# Side-chain swaps in a nanobody designed against a Cys-tRNA deacylase

The target was the Cys-tRNA(Pro)/Cys-tRNA(Cys) deacylase from Alphaproteobacteria, and the binder was a nanobody (VHH).

Target sequence: MSTKATPAVNALKSAGVVHRLLEYDYDPDADAIGMAAAAALGVDPAMLFKTLVSDVEGMGLVCAVIPSPARLDLKVLASAAGGKRASLADPKAAERVSGYVIGGISPLGMRKRLPTLIDASAGGLTEMIMNGGRRGLQIAAAPADIVRVLGAKLAPITVNKL

Starting nanobody: EVQLVESGGGVVQPGGSLRLSCAASGFIDSNNFMYWYRQAAGIERELIAAIFPTNSTTYVDSVKGRFTISRDNSENTMYLQMNSLRAEDTGLYYCARQNTRERDGVIRILKPSWGQGTLVTVSS

The site comprised a target strand (Arg20 to Glu23), the loop following it (Tyr24, Asp25), and a helix-and-loop surface between Met35 and Pro45. In the starting model, the nanobody's CDR3 ran alongside the strand, CDR1 lay against target Ala39 and Gly42, CDR2 covered Val43 to Pro45, and the framework met Met35. Numbering is sequential along each chain and follows no antibody scheme.

All structures and outcomes were computed, and none was confirmed by experiment. Each variant was made from and compared with the template, meaning the best design up to that point.

## Trial 1. Ile109Glu

Ile109Glu was predicted to impair binding severely. In the template, CDR3 residue Ile109 hydrogen-bonded through its backbone to that of target Glu23 and rested its side chain on target Tyr24. The variant could not be placed on the target with confidence, so its contacts were unknown. Glutamate plausibly suited neither the aromatic ring nor the acidic neighborhood of target Glu23 and Asp25. Ile109 was kept.

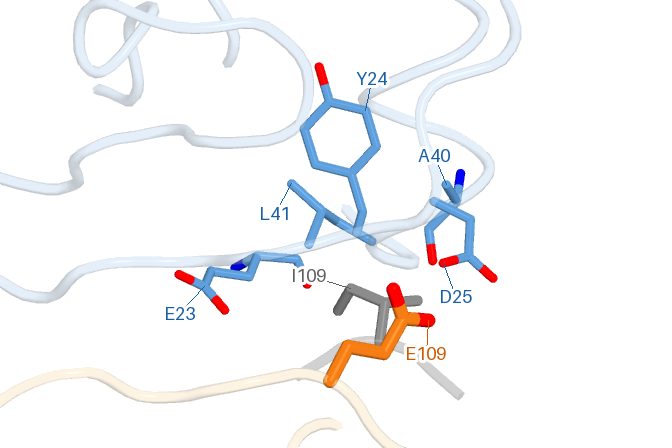
Ile109Glu, with the old side chain in gray, the new one in orange, and target Glu23, Tyr24, Asp25, Ala40 and Leu41 in blue. The close-ups each come from a single predicted structure, whose polar contacts are dashed; the description keeps to bonds found in a majority of the models.

## Trial 2. Phe52Tyr

The predicted affinity of the Phe52Tyr variant, set against the template, came out about even. Either ring at this CDR2 position lay across target Val43, Asp44 and Pro45. The added hydroxyl apparently contributed little, and the template was unchanged.

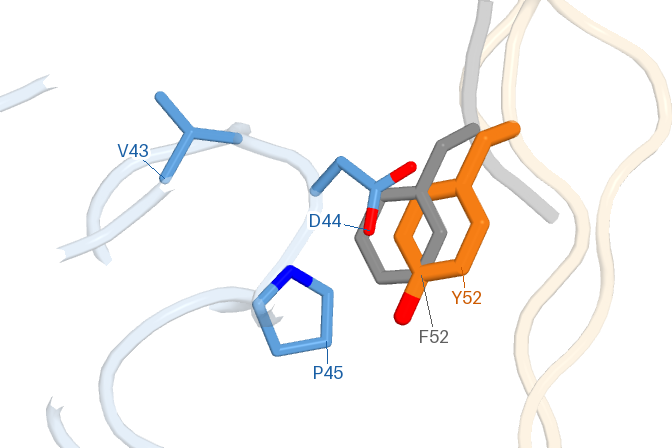
Phe52Tyr beside target Val43, Asp44 and Pro45.

## Trial 3. Gln98Asn

The Gln98Asn variant's computed affinity was essentially maintained. Gln98 in CDR3 had donated a hydrogen bond to the backbone of target Ala40, whereas asparagine, one methylene shorter, made no lasting contact. That bond therefore seemed to be worth little. The swap was not carried forward.

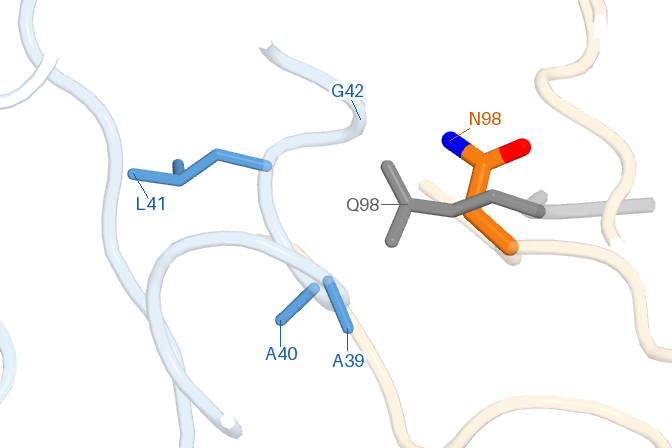
Gln98Asn with target Ala39, Ala40, Leu41 and Gly42.

## Trial 4. Val106His/Ile109Asp

Placed in the template, Val106His/Ile109Asp appeared highly unfavorable to modelled binding. Binder Val106 had leaned on target Leu21 and Glu23, and Ile109 on target Tyr24. With both CDR3 residues replaced, no reliable arrangement of the complex emerged. An acid at position 109 could have sufficed, as in trial 1, but the histidine's share could not be separated. Neither swap was retained.

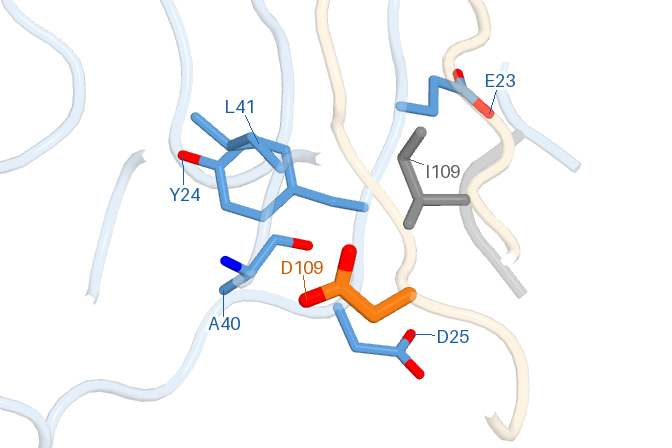
Ile109Asp, with the variant laid onto the template's pose, near target Glu23, Tyr24, Asp25 and Leu41.

## Trial 5. Arg108Ser

For Arg108Ser, the prediction was weaker binding. Arg108 in CDR3 had stretched over target Glu23 and Tyr24 and formed a salt bridge with Asp25. The variant's position on the target was uncertain, but serine has neither the reach nor the charge to serve this acidic patch, which probably explained the decline. The arginine stayed.

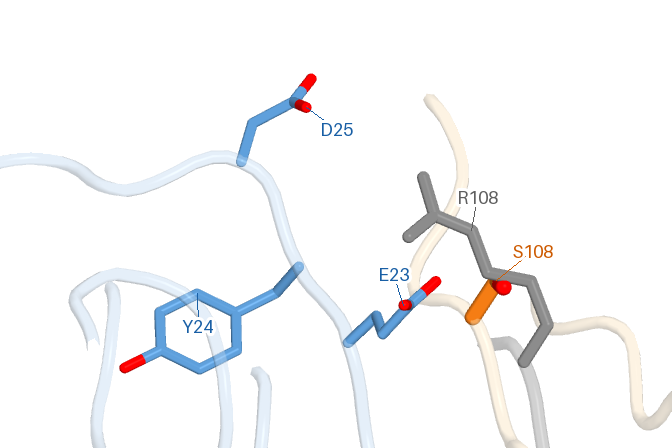
Arg108Ser beside target Glu23, Tyr24 and Asp25.

## Trial 6. Gly105Met

Gly105Met was predicted to make little difference to binding. The CDR3 glycine only grazed target Leu21, and methionine was similarly peripheral to Arg20 and Leu21. The larger side chain presumably found nowhere to bury itself, and it was not adopted.

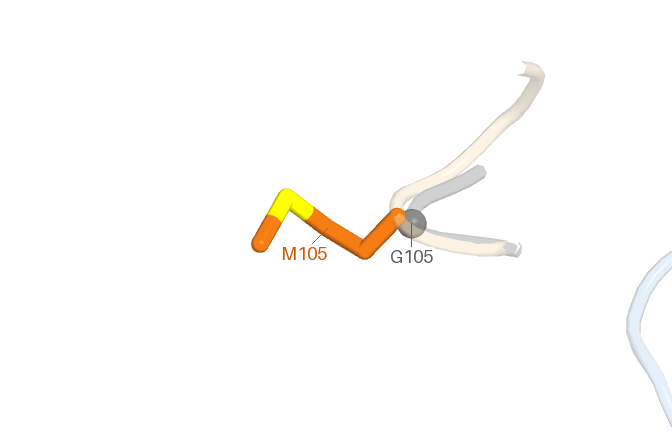
Gly105Met, with no target residue close enough to be drawn.

## Trial 7. Ile107Thr

Set against the template, the Ile107Thr variant came out ahead in computed affinity. Like isoleucine, the CDR3 threonine made backbone hydrogen bonds with target Leu21 and Glu23 and contacted Leu22. Next to it, binder Arg108 gained a salt bridge with target Glu23.

Both side chains are β-branched, a shape that favors an extended backbone, so threonine may have preserved the strand pairing while exposing less nonpolar surface. Its own unchanged contacts did not explain the gain. This variant became the template.

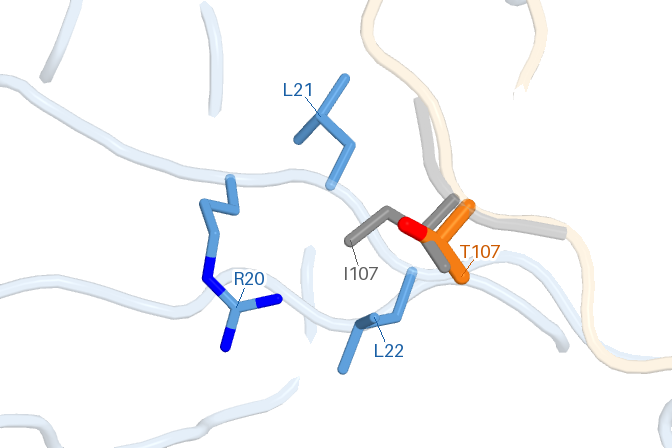
Ile107Thr alongside target Arg20, Leu21 and Leu22.

## Trial 8. Phe52His/Gln98Tyr

The Phe52His/Gln98Tyr variant's predicted affinity decreased sharply. In the template, binder Phe52 covered target Gly42 through Pro45, and Gln98 hydrogen-bonded to the backbone of target Leu41. The variant gave no trustworthy binding geometry. Histidine may have been too small and polar for the loop, or tyrosine too bulky for the end of the helix, but neither was tried alone. Both were discarded.

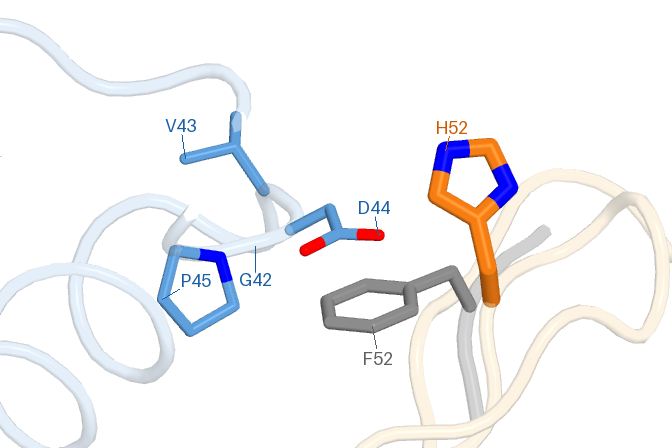
Phe52His, with the variant superimposed on the template's pose, beside target Gly42, Val43, Asp44 and Pro45.

## Trial 9. Phe33Ala/Phe52Tyr

Introduced into the template, Phe33Ala/Phe52Tyr appeared highly favorable to predicted binding. In CDR1, Phe33 had touched target Ala39 and Gly42, while alanine reached only Gly42. Binder Tyr52 covered the same residues as phenylalanine, and Gln98 regained its hydrogen bond to the backbone of target Ala40.

Because Phe52Tyr had been neutral in trial 2, the alanine was the likelier cause. Removing a bulky ring may have let the nanobody settle more comfortably against the end of the helix. Both swaps joined Thr107 in the template.

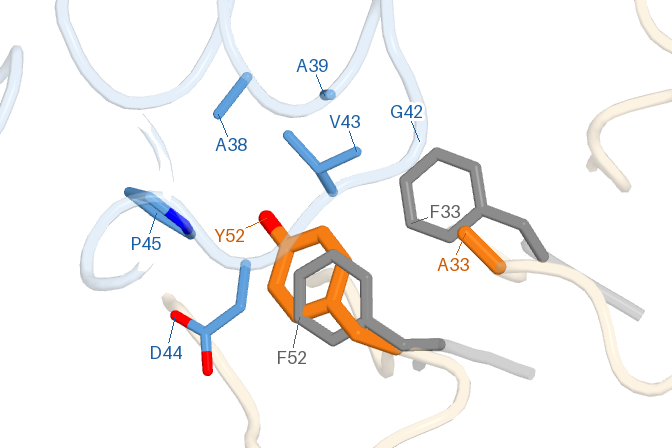
Phe33Ala and Phe52Tyr with target Ala38, Ala39 and Gly42 through Pro45.

## Trial 10. Arg108Glu

The Arg108Glu variant was expected to bind less well than the template. Arginine's salt bridge to target Asp25 and its contact with Tyr24 disappeared, leaving a glutamate that merely brushed target Glu23. Together with trial 5, this suggested that the acidic patch preferred a long, positively charged partner. Arg108 was retained.

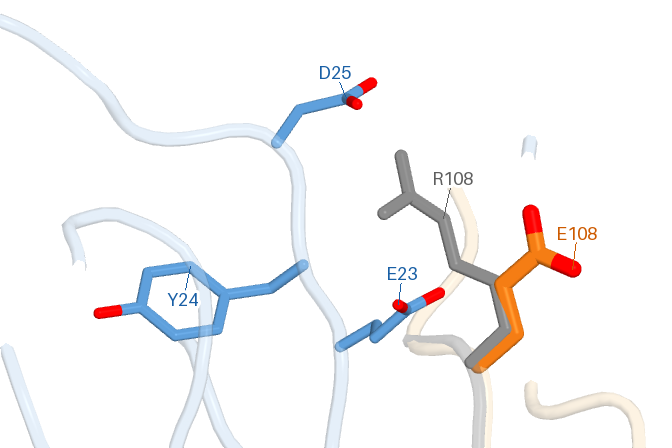
Arg108Glu near target Glu23, Tyr24 and Asp25.

## Trial 11. Gln98Ile

Gln98Ile was predicted to improve binding. Glutamine's hydrogen bond to the backbone of target Ala40 gave way to a nonpolar contact with Gly42. Elsewhere, binder Tyr52 lost touch with target Gly42, and binder Thr58 with target Met35.

Glycine leaves its backbone accessible, and a compact aliphatic group may have covered it without the cost of stripping water from an amide. This reading agreed with trial 3, where the hydrogen bond had seemed dispensable. Ile98 was carried forward.

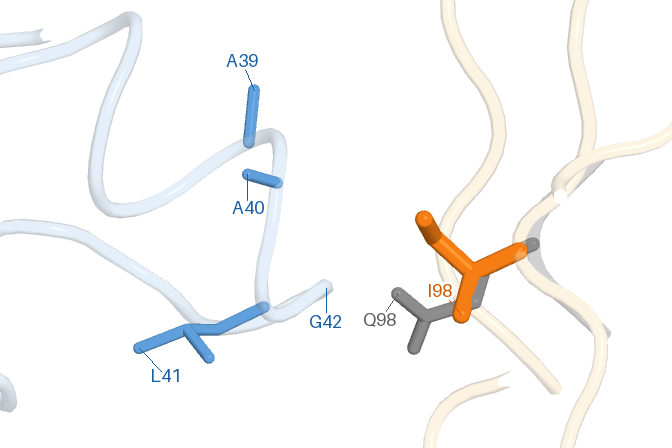
Gln98Ile beside target Ala39, Ala40, Leu41 and Gly42.

## Trial 12. Tyr52Ile/Arg108Phe

The modelled affinity of the Tyr52Ile/Arg108Phe variant came out far behind the template's. Where binder Tyr52 had covered target Val43 to Pro45, isoleucine only skimmed Gly42 and Val43. Phe108 still met target Glu23, but lacked arginine's contact with Tyr24 and salt bridge to Asp25. Framework Leu47 gained a contact with target Ala39, evidently too little to compensate. Each swap thinned the interface, so the loss could not be assigned to one, and neither was kept.

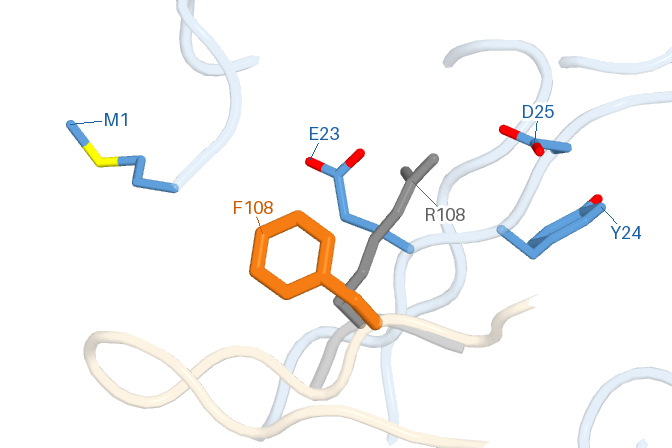
Arg108Phe with target Met1, Glu23, Tyr24 and Asp25.

## Trial 13. Ile109Arg

The Ile109Arg variant's computed affinity decreased greatly. Arginine preserved isoleucine's backbone pairing with target Glu23 and its contacts with Tyr24 and Leu41, and added a hydrogen bond to the Ala40 backbone. However, binder Arg108 lost contact with target Tyr24, and framework Val60 with target Met35.

Charges of both signs had now fared badly at position 109. The simplest inference was that Tyr24 and Leu41 formed a hydrophobic seat, where an extra hydrogen bond could not repay the cost of burying a charge. The template kept Ile109.

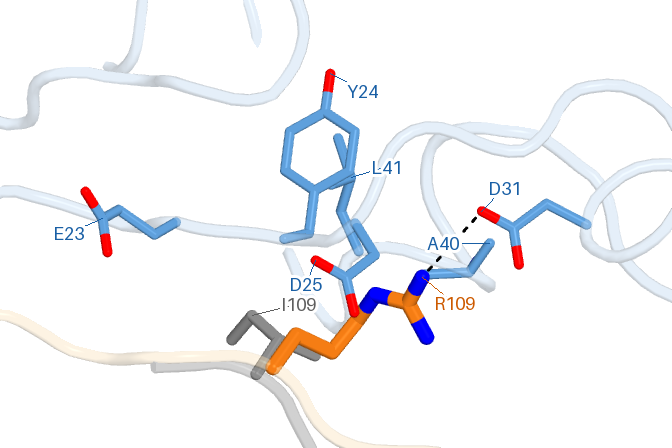
Ile109Arg among target Glu23, Tyr24, Asp25, Asp31, Ala40 and Leu41.

## Trial 14. Tyr52Phe

Placed in the template, Tyr52Phe seemed inconsequential for predicted binding. Phenylalanine covered target Val43, Asp44 and Pro45 as tyrosine had, and also reached Gly42. The hydroxyl again appeared optional, which pointed to Phe33Ala as the source of the gain in trial 9. Tyr52 remained.

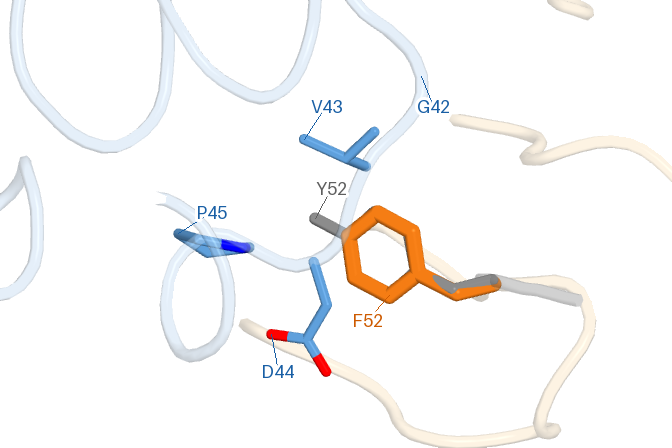
Tyr52Phe beside target Gly42, Val43, Asp44 and Pro45.

## Trial 15. Tyr35Trp/Tyr59Asp

For Tyr35Trp/Tyr59Asp, the prediction was much weaker binding. Tyr35 in CDR1 had both rested on target Ala39 and hydrogen-bonded to its backbone; tryptophan kept the contact but not the bond. CDR2 position 59 was marginal to target Met35 with either side chain, yet framework Leu47 and Val60 both lost contact with that methionine. The larger indole may have displaced this face of the nanobody, or aspartate may have disturbed its neighbors. The swaps were not tested separately, and neither was adopted.

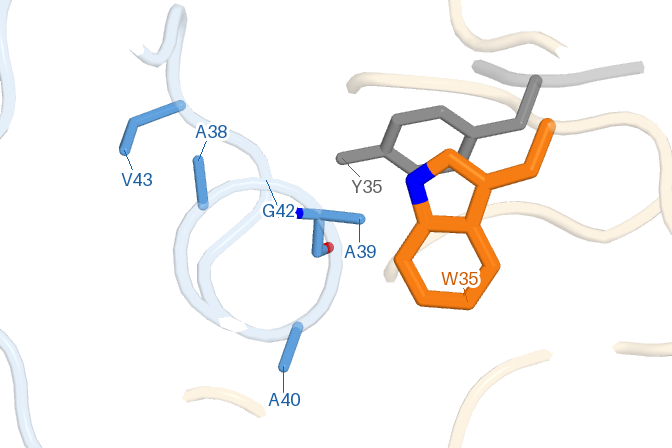
Tyr35Trp with target Ala38, Ala39, Ala40, Gly42 and Val43.

## The final design and the target's preferences

The best design was the template established in trial 11. It carried Phe33Ala/Phe52Tyr/Gln98Ile/Ile107Thr, had a confidently modelled interface, and was predicted to bind far better than the starting nanobody.

Final nanobody: EVQLVESGGGVVQPGGSLRLSCAASGFIDSNNAMYWYRQAAGIERELIAAIYPTNSTTYVDSVKGRFTISRDNSENTMYLQMNSLRAEDTGLYYCARINTRERDGVTRILKPSWGQGTLVTVSS

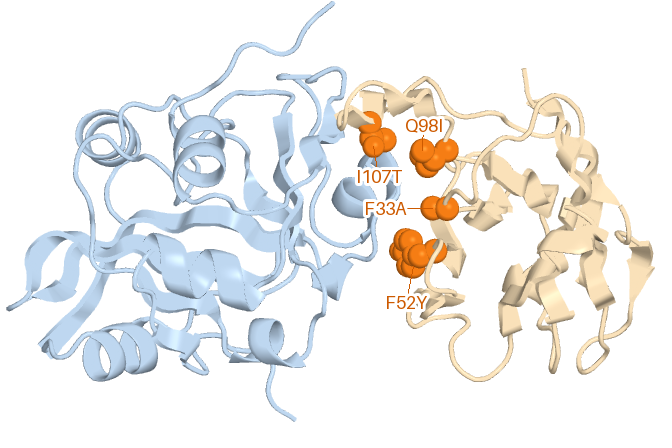
The whole final complex, with the target in pale blue, the nanobody in pale orange, and the side chains that differ from the start as orange spheres.

Along the target strand, the predictions favored a CDR3 whose backbone paired with Leu21 and Glu23 through binder positions 105, 107 and 109. They preferred threonine to isoleucine at 107, arginine at 108 facing target Asp25, and hydrophobic isoleucine at 109 against target Tyr24 and Leu41.

On the helix-and-loop surface, they favored a small residue at binder position 33 and an aliphatic one at 98, both beside target Gly42, with phenylalanine or tyrosine at 52 over target Val43 to Pro45. The best design also kept binder Tyr35 bonded to target Ala39, Ser56 bonded to target Asp44, and Leu47 and Val60 against target Met35, although none of these was varied alone.

The predictions argued against a charge of either sign at binder position 109 and against giving up the positive charge at 108. Histidine or isoleucine at 52, tyrosine at 98, histidine at 106, tryptophan at 35 and aspartate at 59 also warranted caution, though each appeared only within a double swap.